# Fitting a minibinder to a yeast glutathione peroxidase

The surface we are looking at lies on a glutathione peroxidase from the budding yeasts, the Saccharomycetales. It consists mostly of loops, with oily, polar and charged side chains close together.

Here is the target: MSSFYDLAPLNKKGEPFSFSQLKGKVVLIVNVASECGFTPQYKELEELYKKHKEAGLEIIGFPCNQFGHQEQGTDEEIGQFCKLNYGVTFPILKKINVNGAEADPVYEYLKSQKSGIMGFKGIKWNFEKFLVDRNGKVHDRYSSLTKPHSIENTIVSLLNEKAAL

And here is the starting design, a helical minibinder of 88 residues: GLRREMRRRLREIKRRLKSMSAEEKRRALRELYKLVKEFARENPKEIYLMLLEGVRFSVREMEKHPDDEEDVENRLMAVAALMEEALQ

Modelled complex:
């Protein structure tokens, strides 16, 4: 049994979201910005989710503020653009830390399974992605610079694999 | 060119990171920001614009907390790693 399925982070209401319900699904886990910068990635993630959820894709977003807040400025258009309301249909769970002593157990587990570029284990920016196969094994880790659509062929390949019983 | 200069700076940082003072790390991060800004202006591809946005925020956050030496090192390492990825 994979320890991935033993994880139970909190949803926005503070209730456990047990990962045991994800058994057999391909899961894409992303730390997301509540306030900035990568709005096109939200759109691409939602497109992947809509396209593949019936085939077994789950996407889970964790809001995280560890990578900065916009300074208070007069850039209302940028601020509006950066202050996403989570207009996506995949689960967005409770805001967490992904690095440091207070990092959520989900991210401690994910980081233990895949190192980033140059062997750097810490999460570098928002929109890093972890792809987990149907058996709860972390298949790959992608940086913030990897567009969600570029992961689609790998997602489809994993969706076509059978879950172990 | 500017691409070669960026690669040269990344190699230097990789070699010297453990011996750099916090002030040297801050200066290096500011210098990387200037290079990325000029590179993205001349090469406005989406990946380089994403890199520029991230480096700009990283510098701004570093300036808010100048006494946090571990934060400066982590930001410099993260920026260097993402620049190397973008330049491949």
């Amino acid at each position: 049994m994979s320890s991935f399925y033993d994880l139970a982070p909190l949803n926005k209401k503070g209730e456990p979201f047990s990962f045991s319900q994800l058994k057999g699904k391909v899961v894409l886990i992303v730390n997301v910005a509540s306030e900035c910068g990568f709005t096109p990635q939200y759109k691409e993630l939602e497109e992947l989710y809509k396209k593949h959820k019936e085939a077994g894709l789950e996407i889970i977003g964790f809001p995280c503020n560890q990578f900065g807040h916009q300074e208070q400025g007069t850039d209302e258009e940028i601020g509006q653009f950066c202050k996403l309301n989570y207009g996506v249909t995949f689960p967005i769970l409770k805001k967490i830390n992904v690095n440091g002593a207070e990092a959520d157990p989900v991210y401690e587990y994910l980081k233990s399974q895949k190192s980033g570029i140059m062997g750097f284990k810490g999460i570098k920016w928002n929109f890093e992605k972890f792809l987990v196969d149907r058996n709860g094994k972390v298949h790959d880790r992608y940086s913030s610079l990897t567009k969600p659509h570029s992961i689609e062929n790998t997602i489809v390949s994993l969706l076509n694999e059978k879950a172990a019983l | 060119g500017l691409r070669r200069e960026m690669r040269r700076r990344l190699r230097e940082i990789k070699r010297r990171l453990k011996s750099m003072s916090a002030e040297e790390k801050r200066r290096a991060l500011r210098e990387l920001y200037k290079l990325v800004k000029e590179f993205a202006r001349e090469n406005p591809k989406e990946i380089y614009l994403m890199l520029l946005e991230g480096v700009r925020f990283s510098v701004r956050e570093m300036e808010k907390h100048p006494d946090d030496e571990e934060d400066v090192e982590n930001r410099l390492m993260a920026v260097a790693a993402l620049m190397e990825e973008a330049l491949q």

Every structure and every effect on binding came from a prediction model, with nothing measured in a laboratory. At the outset, the model could not place the binder reliably. Each round began from the best design so far and was compared with it.

## 1. Glutamate 84 to phenylalanine

If tested, glutamate 84 to phenylalanine was expected to come out ahead of the starting design. The binder now had a credible position, with the new ring on its fourth helix resting against the target's Ile117 and Met118. Those oily side chains probably suited a ring better than a charge. The substitution was kept.

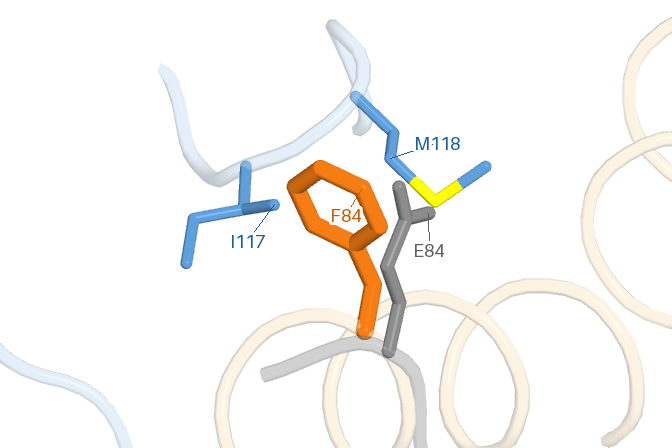
Glutamate 84 to phenylalanine beside Ile117 and Met118, with the old side chain gray, the new one orange and target residues blue. Only one of the repeated predictions is pictured each time, with dashes for its possible hydrogen bonds; the description keeps to bonds found in a majority of the models.

## 2. Glycine 54 to isoleucine, valine 79 to isoleucine

By the model's reckoning, this pair made a far stronger binder. Gly54, on the third helix, had only grazed the target's Trp125, whereas isoleucine reached both Trp125 and Phe38, plausibly filling a gap beside their rings. Position 79, on the fourth helix, gave up its faint contact with Trp125.

The binder's Phe57 and Ser58 replaced Val55 and Leu82 against that tryptophan, and its Glu85 met the target's Leu145. The contacts pointed toward Ile54, but neither substitution was tried alone. Both were carried forward.

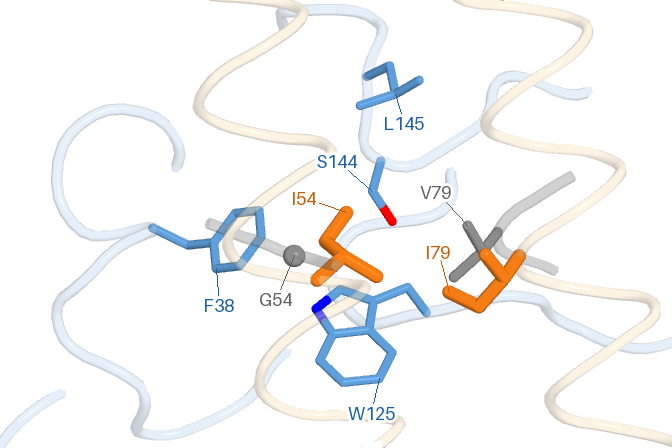
Glycine 54 to isoleucine and valine 79 to isoleucine, with the target's Phe38, Trp125, Ser144 and Leu145.

## 3. Alanine 78 to glutamate, alanine 80 to glycine

As a result of these fourth-helix substitutions, much predicted affinity was lost. Like the alanine before it, Glu78 lay against the target's Phe120 and Lys124, and it added a salt bridge to the lysine. But Gly80 let go of the target's Met118, and the whole binder shifted, bringing its Glu46 near the like-charged Glu44 of the target. Crowding at 78 or a helix loosened by glycine could have been responsible. Neither was kept.

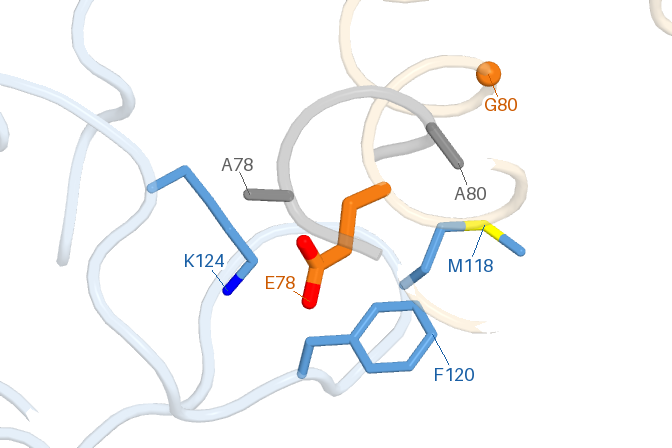
Alanine 78 to glutamate and alanine 80 to glycine, with the target's Met118, Phe120 and Lys124.

## 4. Valine 72 to isoleucine

Following valine 72 to isoleucine, the design was predicted to bind far less tightly. Neither side chain at this fourth-helix position held a steady contact with the target. The binder's Ala81 gained the target's Lys124 and its Ser58 left Trp125, which hardly explained so large a drop. Valine stayed.

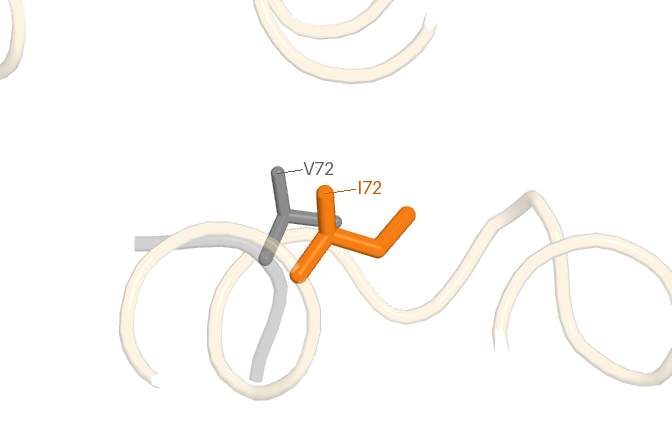
Valine 72 to isoleucine, with no target residue near enough to draw.

## 5. Methionine 77 to valine

In a test, methionine 77 to valine was expected to fall far behind the best design so far. Both residues touched the target's Phe120 from the fourth helix, so the contacts alone gave no answer. Perhaps long, flexible methionine fitted the ring better, or branched valine suited the helix less. Methionine remained.

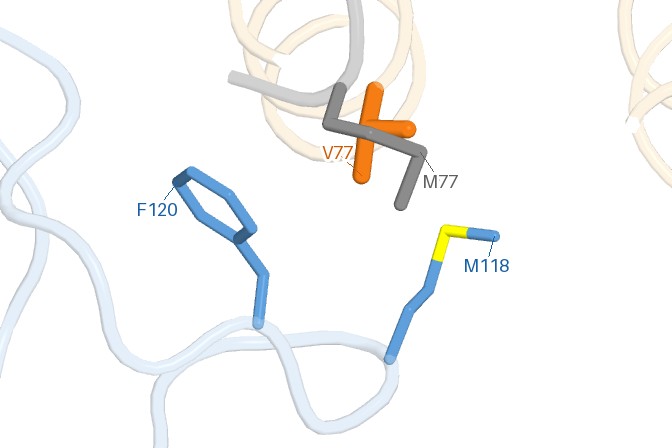
Methionine 77 to valine, near the target's Met118 and Phe120.

## 6. Glutamate 85 to glutamine

The model judged glutamate 85 to glutamine a weaker binder. On the fourth helix, glutamine preserved the packing against the target's Ile117 and Leu145 and the hydrogen bond to Ser143, and even added one to Thr146. Charged glutamate may simply have been the better partner for those hydroxyl groups, and it stayed.

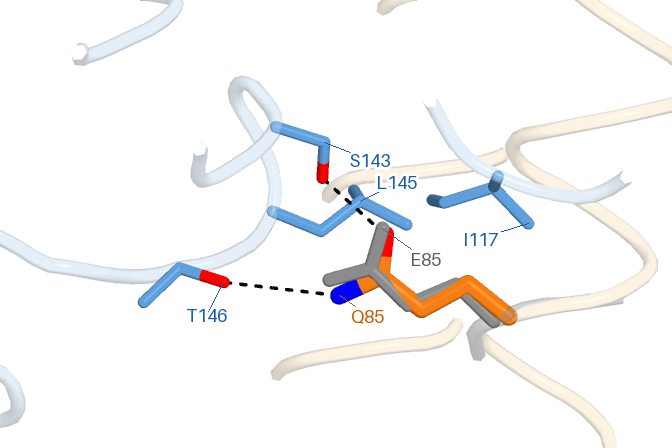
Glutamate 85 to glutamine, with the target's Ile117, Ser143, Leu145 and Thr146.

## 7. Phenylalanine 57 to threonine, alanine 81 to glutamate

With these two substitutions, predicted affinity was gained. Thr57 stayed against the target's Trp125, as phenylalanine had. Ala81 had touched only the target's Ile117, but glutamate also lay against Gly116, Met118 and Lys124, formed a salt bridge with that lysine, and hydrogen-bonded to the backbone of Ile117, Met118, Gly119 and Phe120.

A loop's exposed backbone amides can cradle a carboxylate, which made Glu81 the likelier contributor, although it was not isolated. The binder's Glu46 lost its packing on the target's Lys147. Both substitutions went forward.

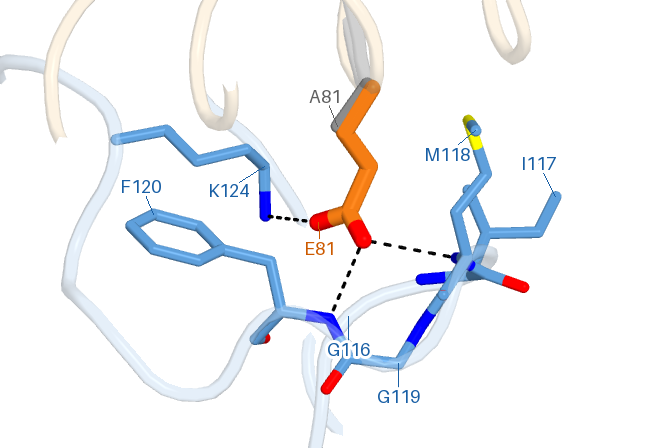
Alanine 81 to glutamate, with the target's Gly116 through Phe120 and Lys124.

## 8. Alanine 78 to tyrosine, glutamate 85 to serine

After this pair, modelled binding was far looser, and the binder could no longer be placed reliably. Ala78 had sat against the target's Lys124, where tyrosine may have found no room. Serine was probably too short to replace Glu85 at the target's Ser143, Leu145 and Thr146. Both were dropped.

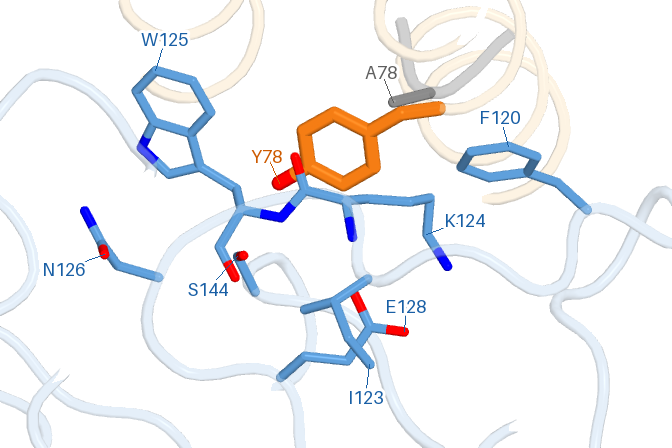
Alanine 78 to tyrosine, laid onto the earlier design's pose, with target residues including Phe120, Lys124 and Trp125.

## 9. Glutamate 46 to glutamine

If tested, glutamate 46 to glutamine was expected to finish about level with the best design so far. On the third helix, a salt bridge to the target's Lys147 became a hydrogen bond, suggesting that a neutral polar partner was enough here. Glutamate was retained.

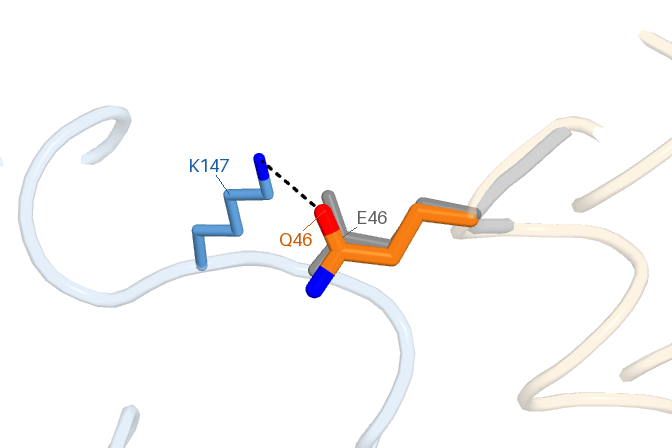
Glutamate 46 to glutamine, beside the target's Lys147.

## 10. Alanine 78 to glutamate

By the model's estimate, alanine 78 to glutamate, now on its own, made a far weaker binder. It added the target's Phe120 to the existing contact with Lys124, but formed no salt bridge. The binder's Ser58 left Trp125 and its Glu85 left Leu145, as though the longer side chain had wedged the partners apart. Alanine stayed.

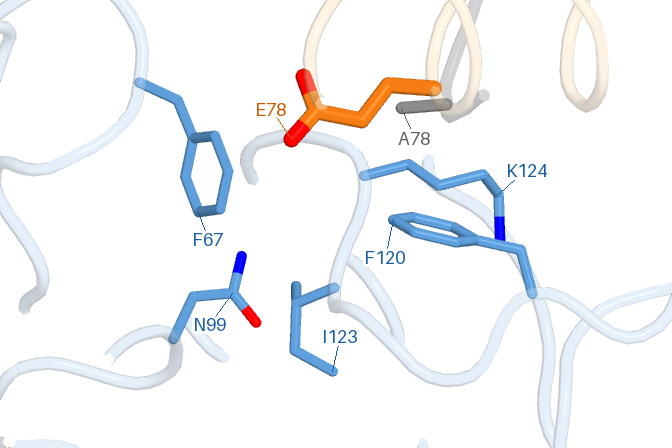
Alanine 78 to glutamate, with target residues including Phe67, Phe120 and Lys124.

## 11. Isoleucine 54 to leucine, leucine 82 to lysine

These substitutions cost a great deal of predicted affinity and left the binder's position uncertain. Ile54 had fitted against the target's Phe38 and Trp125, and Leu82, on the fourth helix, against Lys124 and Leu145. Lysine would have brought positive charge to an oily spot beside another lysine, though the altered shape at 54 could also have mattered. Neither was adopted.

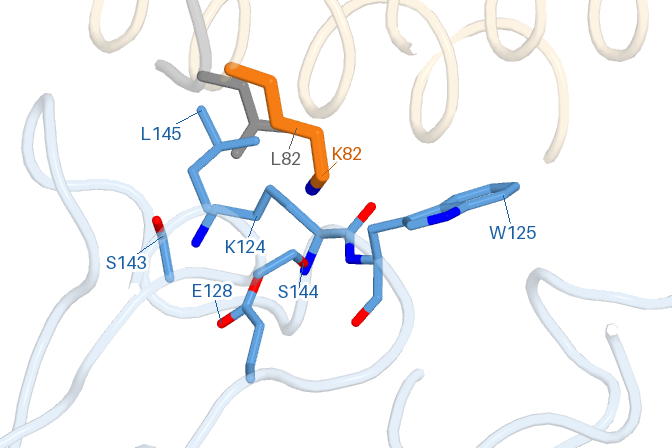
Leucine 82 to lysine, with target residues including Lys124, Trp125 and Leu145.

## 12. Methionine 50 to glutamine, glutamate 81 to threonine

Following this pair, the design was expected to bind less tightly. Met50, on the third helix, had spanned the target's Phe38 and Leu145, while the more polar glutamine kept only Phe38. Thr81 still touched the target's Ile117 and Lys124, but without the backbone hydrogen bonds or salt bridge. Either loss could have counted, and both substitutions were discarded.

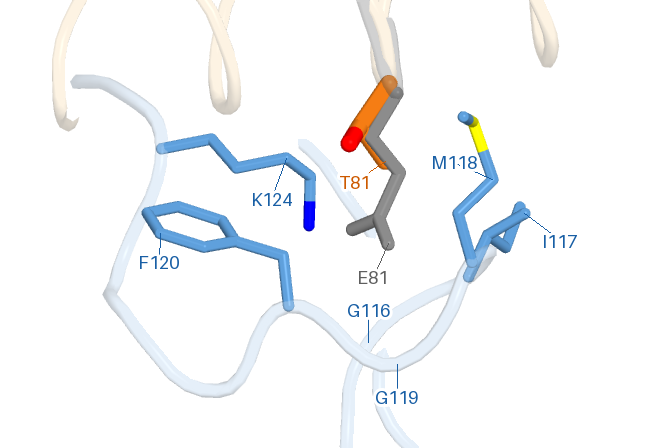
Glutamate 81 to threonine, with the target's Gly116 through Phe120 and Lys124.

## 13. Leucine 51 to valine, serine 58 to aspartate

Put to a test, this third-helix pair was expected to roughly match the best design so far. Val51 settled against the target's Leu145, which leucine had only brushed, while Asp58 drew back from Trp125. The binder's Lys14 and Arg75 gained hydrogen bonds to the target backbone at Met118 and Lys124, respectively. Gains and losses may have cancelled, and the pair was not kept.

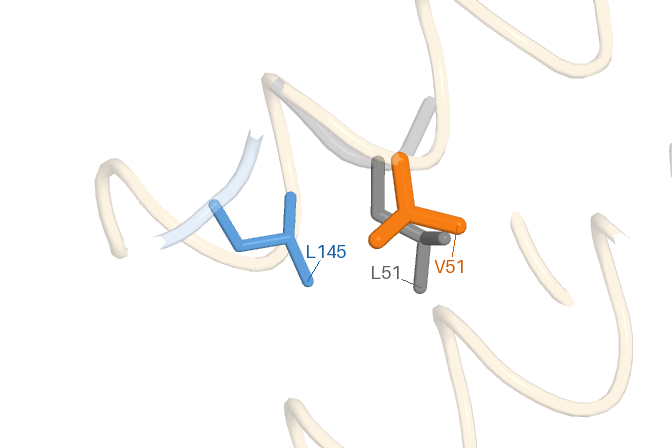
Leucine 51 to valine, beside the target's Leu145.

## 14. Alanine 78 to valine

The model rated alanine 78 to valine a weaker binder. Valine reached the target's Phe120 as well as Lys124, but the binder's Glu81 lost its hydrogen bond to the target backbone at Gly119. Even modest, uncharged bulk seemed too much here, so alanine remained.

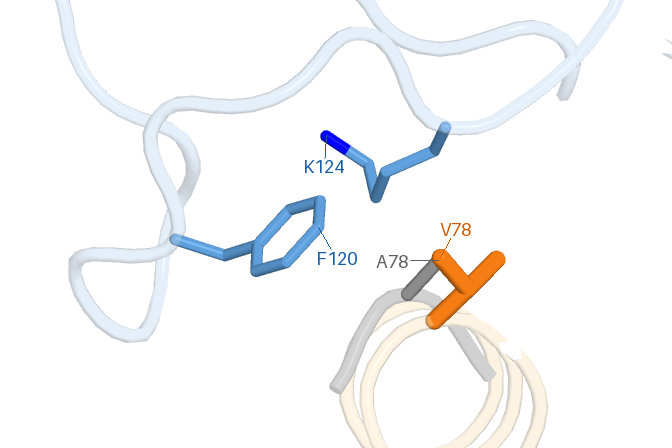
Alanine 78 to valine, with the target's Phe120 and Lys124.

## 15. Glutamate 81 to leucine, glutamate 85 to aspartate

As a result of this pair, predicted affinity fell. Leu81 lay against the target's Ile117, Met118, Phe120 and Lys124, but could form neither hydrogen bonds nor a salt bridge. Asp85 touched only Ile117, apparently too short for Ser143, Leu145 and Thr146. The binder's Phe84 also slipped off Ile117. Both glutamates stayed.

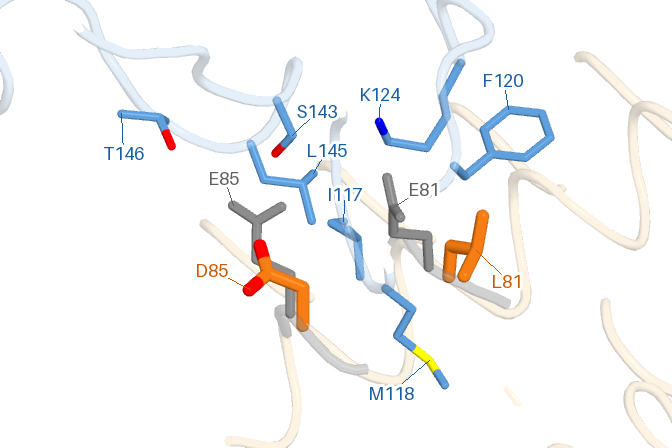
Glutamate 81 to leucine and glutamate 85 to aspartate, with target residues including Ile117, Lys124, Ser143 and Thr146.

## 16. Threonine 57 to valine, glutamate 81 to tyrosine

With these substitutions, modelled binding was less tight. Val57 kept the contact with the target's Trp125. Tyr81 rested on the target's Ile117, Met118 and Phe120 but gave up the backbone hydrogen bonds and salt bridge, the more probable cause. Neither was carried forward.

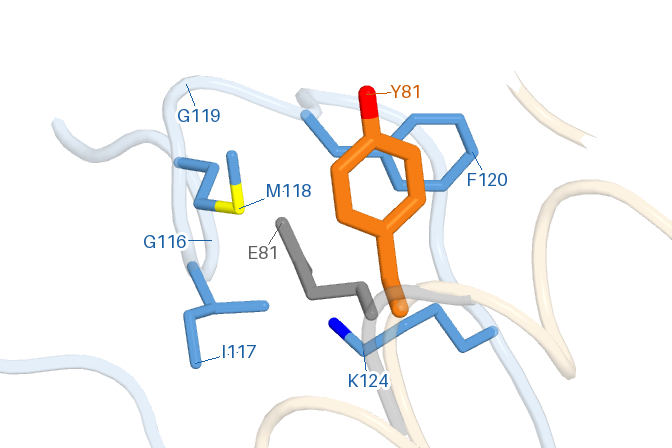
Glutamate 81 to tyrosine, with the target's Gly116 through Phe120 and Lys124.

## What this target wants

The best design overall emerged from round 7, carrying Ile54, Thr57, Ile79, Glu81 and Phe84. It had a confidently modelled interface and was predicted to bind far better than the start.

Its sequence was: GLRREMRRRLREIKRRLKSMSAEEKRRALRELYKLVKEFARENPKEIYLMLLEIVRTSVREMEKHPDDEEDVENRLMAIAELMFEALQ

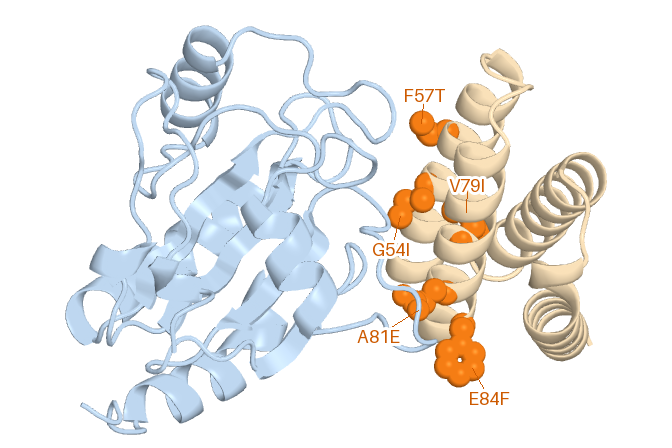
The final complex, with the target pale blue, the binder pale orange and side chains that differ from the start as orange spheres.

The predictions favored an interface carried by the binder's third and fourth helices, with hydrophobic side chains meeting the target's oily ones: Met50 and Ile54 on Phe38, Ile54 on Trp125, Met77 on Phe120, Leu82 on Leu145, and Phe84 on Ile117 and Met118. They also favored glutamate at binder position 81, for the target's loop backbone and Lys124, and at 85, for Ser143 and Thr146. Some of these preferences rested only on paired substitutions.

Binder position 46 tolerated a neutral polar residue. The predictions argued against anything larger than alanine at 78, valine at 77, isoleucine at 72, and trading either key glutamate for a shorter or uncharged side chain, even one that made new contacts.